A nanobody against a transposase zinc-ribbon domain-containing protein

This site, on a transposase zinc-ribbon domain-containing protein from Methanocaldococcaceae, mixes aliphatic and aromatic side chains with acids, bases and amides. A binder must cover the nonpolar surface without stranding the polar groups beside it. All structures and binding effects described here are computed, not measured, and may be mistaken.

Target: MSVEVYKLFIPKDEECIEVIRRVRWGNGYICPYCGSKDVVLKGKERRKPYIQRYRCNSCKRHFNDLTGTIFAKKRITLGEMFYIAKNLGNSSINQMSKELGRDYRTVHSFAKEIMELSEKDNLLKKLLEKNWR

Starting nanobody: EVQLVESGGGLVQAGESLRLSCAASGSISGDYVMGWYRQPPGKQREGVAAIAPNGEAYYAESVKGRFAISKANAKNTVYLQMNSLRPEDTAVYYCKVLVDGLQYWGQGTQVTVSS

A model of the two together, with the target as the first chain:
Amino acid sequence: MSVEVYKLFIPKDEECIEVIRRVRWGNGYICPYCGSKDVVLKGKERRKPYIQRYRCNSCKRHFNDLTGTIFAKKRITLGEMFYIAKNLGNSSINQMSKELGRDYRTVHSFAKEIMELSEKDNLLKKLLEKNWR
Amino acid sequence: EVQLVESGGGLVQAGESLRLSCAASGSISGDYVMGWYRQPPGKQREGVAAIAPNGEAYYAESVKGRFAISKANAKNTVYLQMNSLRPEDTAVYYCKVLVDGLQYWGQGTQVTVSS
């Protein structure tokens, strides 16, 4: 069994969030609700302290690095989600489920979301580009 | 921004050895995982061996005792020594790197083991 080999290649959540921040906020913060650039930092998430929180001064709403993305409010880890996204063209759903130790339906549901949004979502487009292979 | 260059594949007879190498180029400035997957004809791609940043090696059960992974830190290069090759080892072998949350694949090198 090559389970240990696969586990070594699951990215750390802390590294994945840095990738997300670079893509989303590389040209400045933008409120996902109203589009305003008038955004202030409000510390970190308590349960996942690598995730930055924000407040929009224009619409007064709070958000974090994942708000409005496919990665928000998922039960699988951010690293597992990155694994699925980057291996979808190279491995079957069944194979990825075995590699991650996750239920088939869980991996299949997330993979389906990726496929539905891959042409519409700028973050997913960047994650799926060949230079990320 | 990482590029992987694989070499060492070819055609050999059962019982012979091959050494694969994978050189990573580009901006690698932190800890990284490097390793090998393979895709046998008509089958799914499977993990073969990997080496952690601290130098610890991990193997698929099917290759333990026959394959050895090692690295040359100064060259960002990983080697896969494949001994006692069997026809079942026939596959396209792919190098893989994980660094800073990002995964990179090589283009693959064909290994064919005839009986």

Numbering is sequential along each chain, not by an antibody scheme. At the start, the nanobody's Val33, Tyr37, Ala50, Lys96 and Leu98 surround Phe9 on a target helix, while its CDR3 loop also reaches target Glu15, Val19, Asn87 and Trp132. Each candidate is made from, and compared with, the best design so far, the incumbent.

1. Glutamine 103 to aspartate and tyrosine 104 to arginine, both in CDR3, greatly improve predicted binding. Asp103 keeps the hydrogen bond to target Asn87. Arg104 only grazes target Trp132 and Arg133, whereas the tyrosine lay against Trp132, and the backbone of framework Gly47 gains a hydrogen bond to target Ser2. A carboxylate may suit the neighbourhood of target Lys86, but the contacts hardly explain so large a gain. Both substitutions pass into the new incumbent.

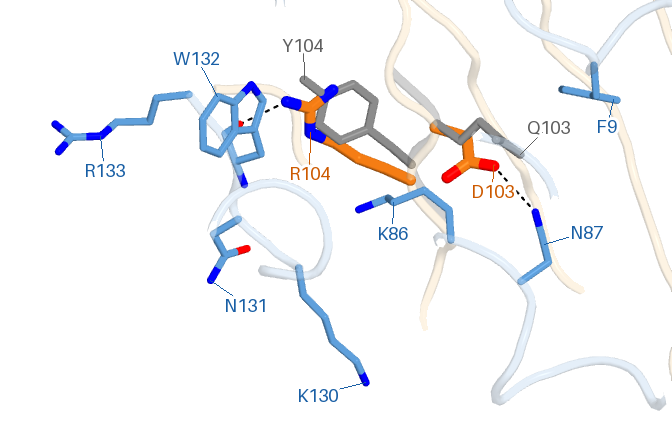
Glutamine 103 to aspartate and tyrosine 104 to arginine near target Asn87, Trp132 and Arg133, with old side chains gray, new ones orange and target residues blue. In every panel, a dashed line is a polar contact in that particular model; some don't hold up in repeat predictions, and the text doesn't count them.

2. With valine 97 to leucine and leucine 98 to phenylalanine in CDR3, computed binding goes down. Position 97 loses its faint touch on target Phe9, while Phe98 adds target Leu8 to its contacts with Phe9 and Pro11. The nanobody shifts, however, losing backbone hydrogen bonds to target Ser2 and Glu15 and the contact with Val19. The added bulk may displace more than it contributes.

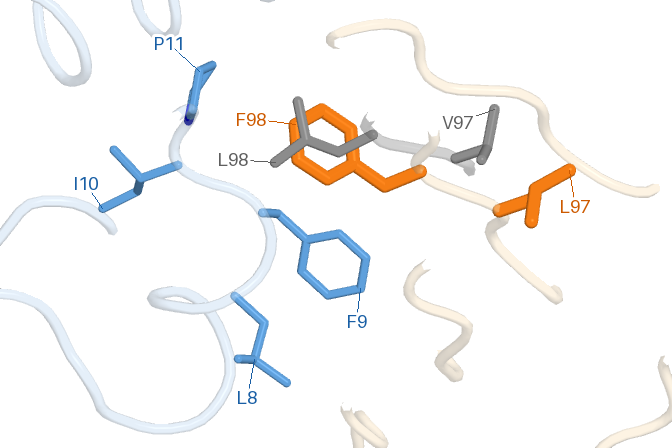
Valine 97 to leucine and leucine 98 to phenylalanine beside target Leu8, Phe9 and Pro11.

3. Glycine 35 to threonine in CDR1, together with arginine 104 to aspartate, makes the modelled interaction much weaker. No reliable pose emerges, so there are no new contacts to read. Gly35 lies at the edge of target Phe9, where a side chain may not fit, although the charge reversal could also be responsible.

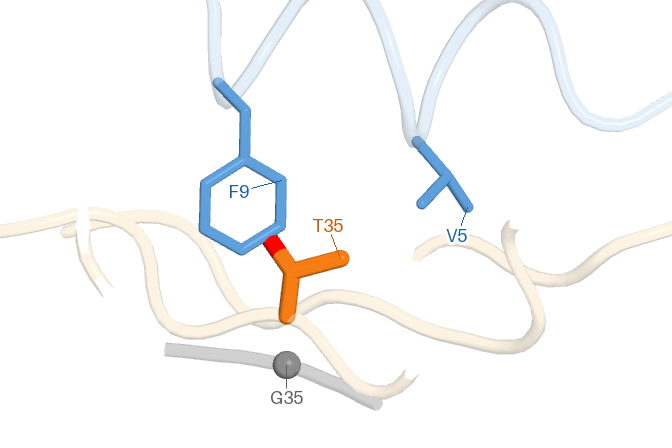
Glycine 35 to threonine, laid onto the incumbent's pose, near target Val5 and Phe9.

4. The candidate combining tyrosine 59 to isoleucine in CDR2, lysine 96 to arginine in CDR3 and arginine 104 to glutamine is predicted to bind worse. Arg96 stays on target Phe9 and adds a hydrogen bond to Asn87. Position 59 remains marginal, Gln104 finds no steady partner, and the nanobody's Ala52 leaves target Leu8. An extra hydrogen bond does not guarantee a net gain.

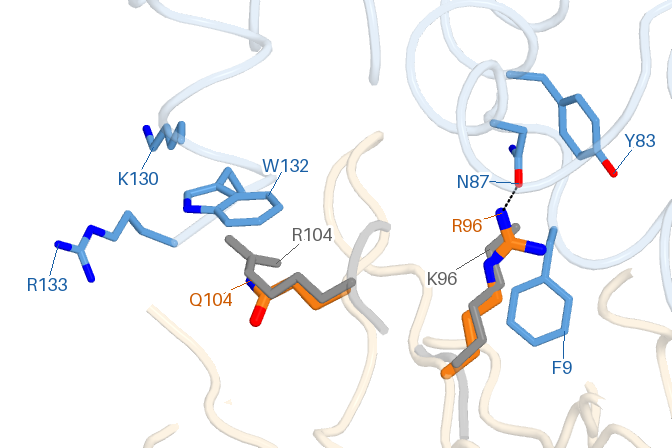
Lysine 96 to arginine and arginine 104 to glutamine, with target Phe9, Asn87, Trp132 and Arg133.

5. Valine 33 to tyrosine in CDR1, alanine 50 to valine in CDR2 and leucine 98 to valine sharply reduce predicted binding. All three original residues rest on target Phe9, and the candidate cannot be placed with confidence. Enlarging two walls of this pocket while shortening another plausibly spoils the fit around the ring.

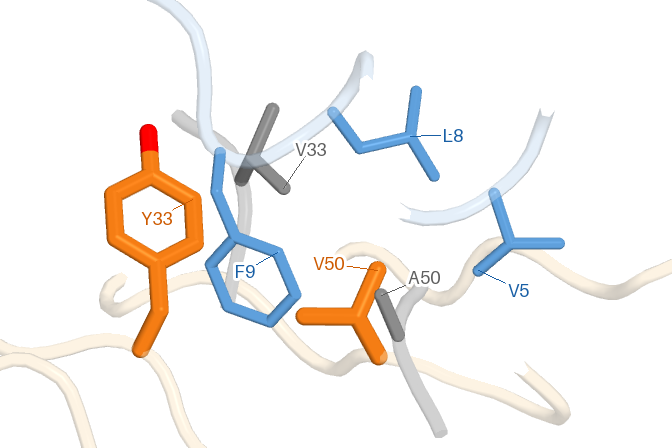
Valine 33 to tyrosine and alanine 50 to valine beside target Val5, Leu8 and Phe9.

6. After glycine 101 to lysine and leucine 102 to phenylalanine in CDR3, computed binding goes down steeply. The backbone hydrogen bond from position 101 to target Glu15 disappears, as does the contact of position 102 with Val19. Both new side chains settle against target Trp132, and the nanobody's Leu98 and Ala52 lose target Pro11 and Leu8. The loop appears to trade its hold on the helices for the target's tail.

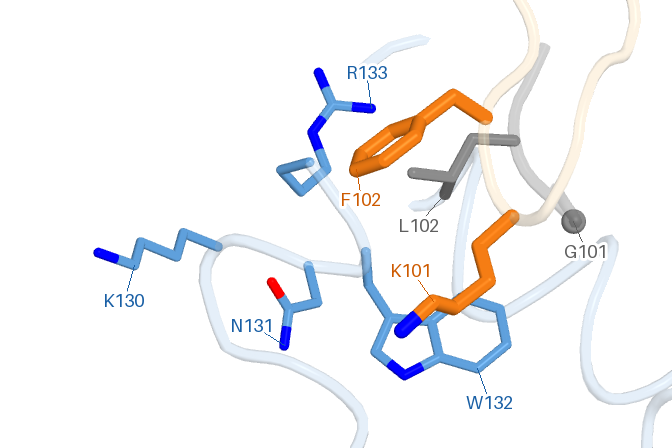
Glycine 101 to lysine and leucine 102 to phenylalanine near target Asn131, Trp132 and Arg133, with the old binder laid onto the new pose.

7. Glycine 35 to tryptophan, leucine 98 to tyrosine and arginine 104 to glutamate give a far weaker modelled interaction. No dependable pose is found. Two aromatic rings enter positions that border target Phe9, so crowding is a reasonable suspicion, though the new acid cannot be excluded.

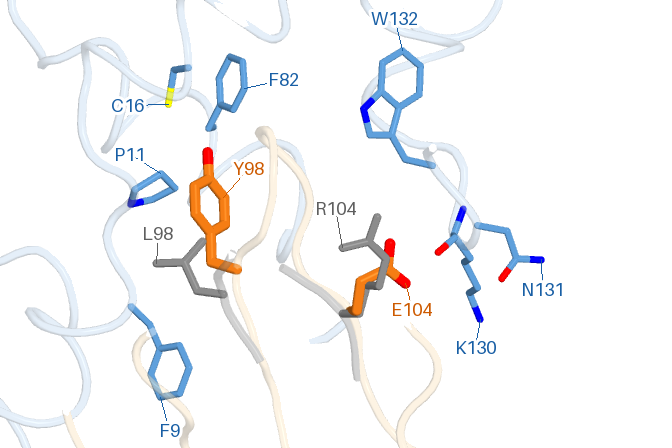
Leucine 98 to tyrosine and arginine 104 to glutamate, laid onto the incumbent's pose, near target Phe9, Pro11 and Trp132.

8. Predicted binding is essentially unchanged by valine 33 to tyrosine, leucine 102 to isoleucine and arginine 104 to glycine. Tyr33 still covers target Leu8 and Phe9, and Ile102 keeps Val19 and Trp132 while adding Phe82. Gly104 just brushes target Trp132. Elsewhere the nanobody gains a few contacts but loses that of Ala52 with target Leu8. Tyr33 can therefore be accommodated, and Arg104 is dispensable in this combination. The incumbent stays.

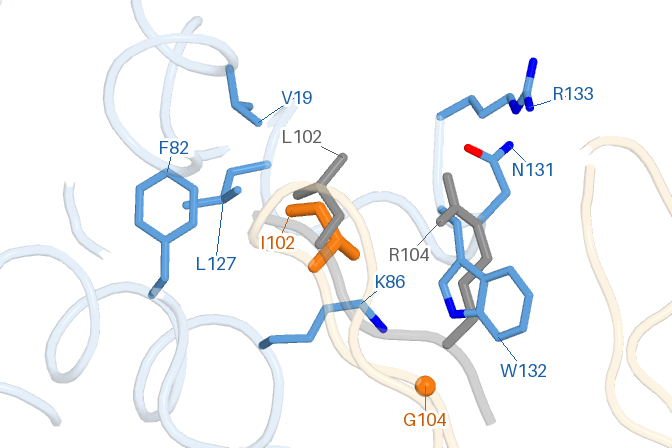
Leucine 102 to isoleucine and arginine 104 to glycine among target Val19, Phe82 and Trp132.

9. Pairing glycine 35 to tyrosine with glycine 101 to valine yields a candidate predicted to bind much worse. Its pose is too uncertain to interpret. In the incumbent, Gly35 skirts target Phe9 and Gly101 hydrogen-bonds to Glu15. Either replacement could interfere, but the repeated loss of a pose points toward position 35.

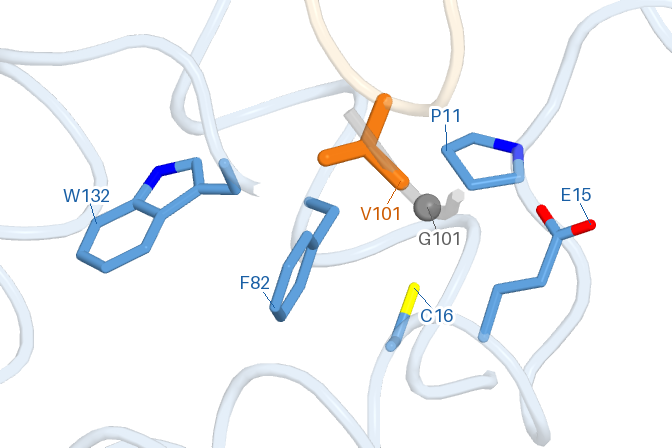
Glycine 101 to valine near target Pro11, Glu15, Cys16 and Phe82.

10. Lysine 96 to leucine, leucine 98 to methionine and aspartate 103 to valine send computed binding far down. Leu96 and Met98 both stay on target Phe9, and the methionine keeps Pro11 and adds Ile10. Val103 cannot make the aspartate's hydrogen bond to target Asn87. Removing both charged groups may leave this polar edge of the site poorly matched.

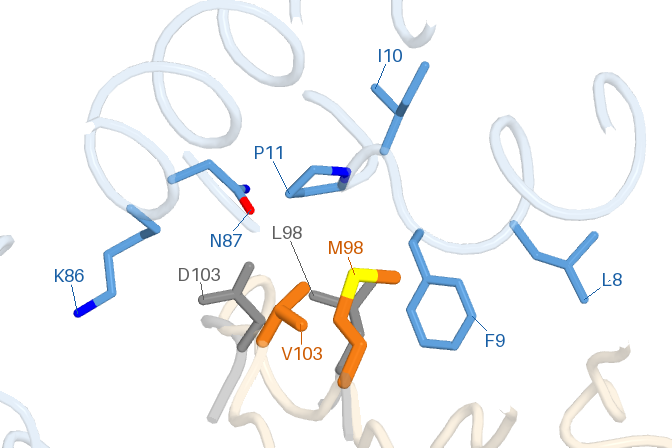
Leucine 98 to methionine and aspartate 103 to valine, with target Phe9, Ile10, Pro11 and Asn87.

11. The modelled interaction gets weaker with tyrosine 59 to asparagine, leucine 98 to phenylalanine and leucine 102 to aspartate. Asp102 forms a salt bridge with target Lys86 in place of nonpolar contacts with Val19 and Trp132. Phe98 keeps target Pro11, but both it and Val33 lose Phe9, while Asn59 remains peripheral. Backbone hydrogen bonds to target Ser2 and Glu15 also go. The new ion pair apparently cannot repay these losses.

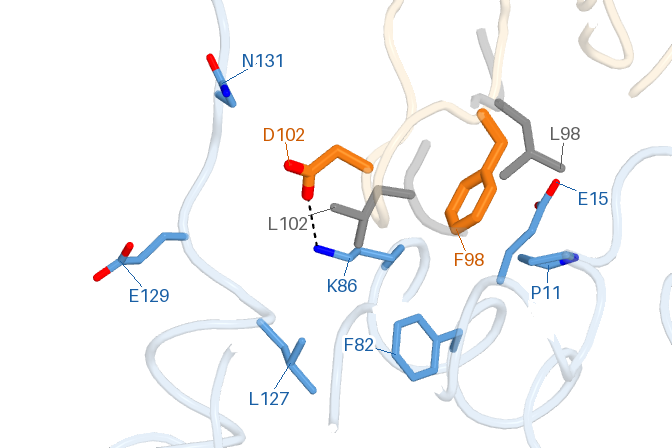
Leucine 98 to phenylalanine and leucine 102 to aspartate near target Pro11, Glu15 and Lys86.

12. Valine 33 to alanine, with tyrosine 58 to glutamate in CDR2, reduces predicted binding by a wide margin. Ala33 scarcely reaches target Leu8 and Phe9, which the valine covered. Glu58 still lies along the helix but brings a negative charge close to target Glu4. Lost packing and repulsion are both plausible causes.

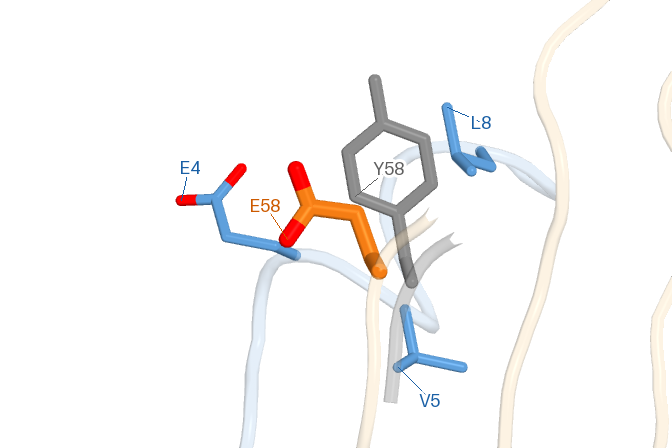
Tyrosine 58 to glutamate beside target Glu4, Val5 and Leu8.

13. A candidate carrying lysine 96 to tyrosine, glycine 101 to valine and aspartate 103 to glutamate is predicted to bind worse. Val101 nestles among target Pro11, Glu15, Cys16, Val19, Phe82 and Trp132, and Tyr96 stays on Phe9. The longer Glu103 loses the hydrogen bond to target Asn87, however, and the nanobody's Leu98 and Leu102 let go of target Pro11 and Val19. The valine seems to find room, but its neighbours lose their footing.

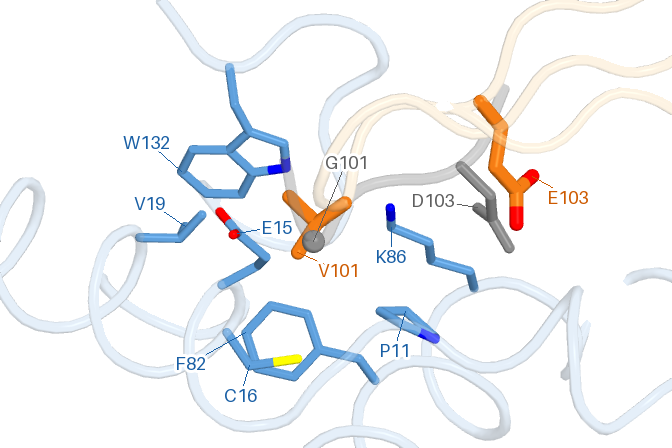
Glycine 101 to valine and aspartate 103 to glutamate, with target Pro11, Val19, Phe82 and Lys86.

14. Glycine 35 to aspartate and leucine 102 to glycine make computed binding go down heavily. No trustworthy pose results. One substitution puts a charge beside target Phe9 and the other removes the side chain covering Val19 and Trp132, so either could be costly.

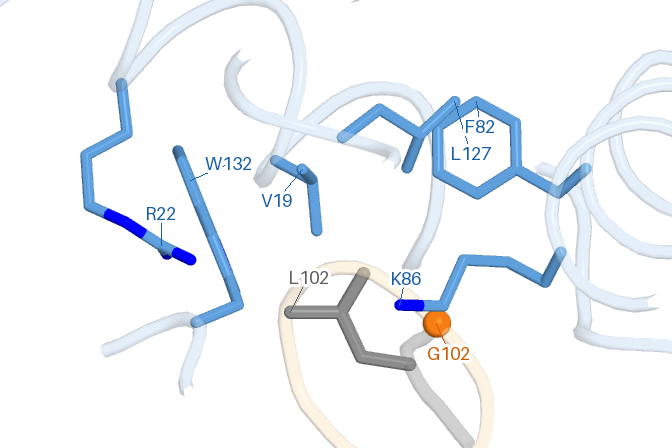
Leucine 102 to glycine, laid onto the incumbent's pose, near target Val19, Phe82 and Trp132.

15. With aspartate 100 to glycine, glycine 101 to valine and leucine 102 to valine, all in CDR3, predicted binding is improved. Val101 exchanges the backbone hydrogen bond to target Glu15 for packing against Pro11, Glu15, Cys16, Val19 and Phe82. Val102 withdraws to a light touch on target Asn131, and Gly100 removes an acid from near Glu15. Smaller neighbours may let Val101 take over the nonpolar patch, though no substitution is tested alone. All three are kept.

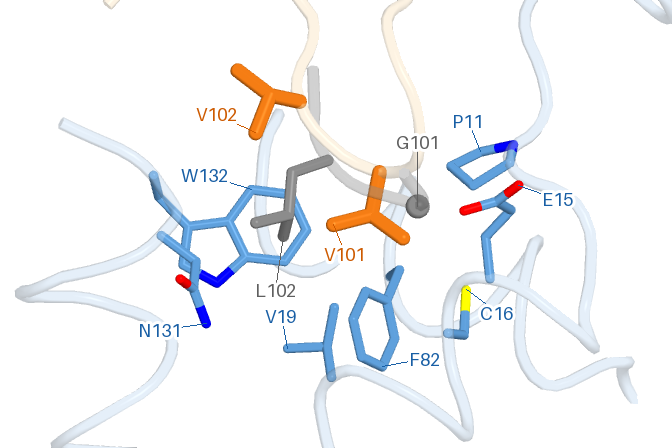
Glycine 101 to valine and leucine 102 to valine among target Pro11, Cys16, Val19 and Phe82.

This last candidate is the best overall, with Gly100, Val101, Val102, Asp103 and Arg104. It has a confidently modelled interface and is predicted to bind far better than the starting nanobody.

Final nanobody: EVQLVESGGGLVQAGESLRLSCAASGSISGDYVMGWYRQPPGKQREGVAAIAPNGEAYYAESVKGRFAISKANAKNTVYLQMNSLRPEDTAVYYCKVLVGVVDRWGQGTQVTVSS

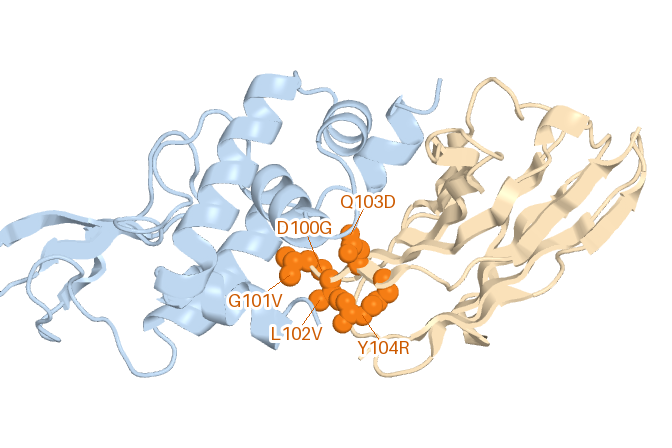
The whole final complex, with the target pale blue, the binder pale orange and side chains that differ from the start as orange spheres.

The predictions favor a close, mostly nonpolar enclosure for target Leu8 and Phe9, supplied by the nanobody's Val33, Tyr37, Ala50, Ala52, Tyr58, Leu98 and Lys96. They also favor a branched aliphatic side chain on the patch around target Val19 and Phe82, best provided by Val101 between small neighbours. At the polar rim they favor a short acid at position 103, near target Lys86 and Asn87, while position 104 seems less exacting. The framework completes the interface: Gly47 hydrogen-bonds through its backbone to target Ser2 and Tyr6, and Arg45 forms a salt bridge with target Glu99.

The computed results argue against any side chain at position 35, replacement of Lys96 or Leu98, and an acid facing target Glu4. Each was tried only alongside other substitutions, so these cautions remain inferences.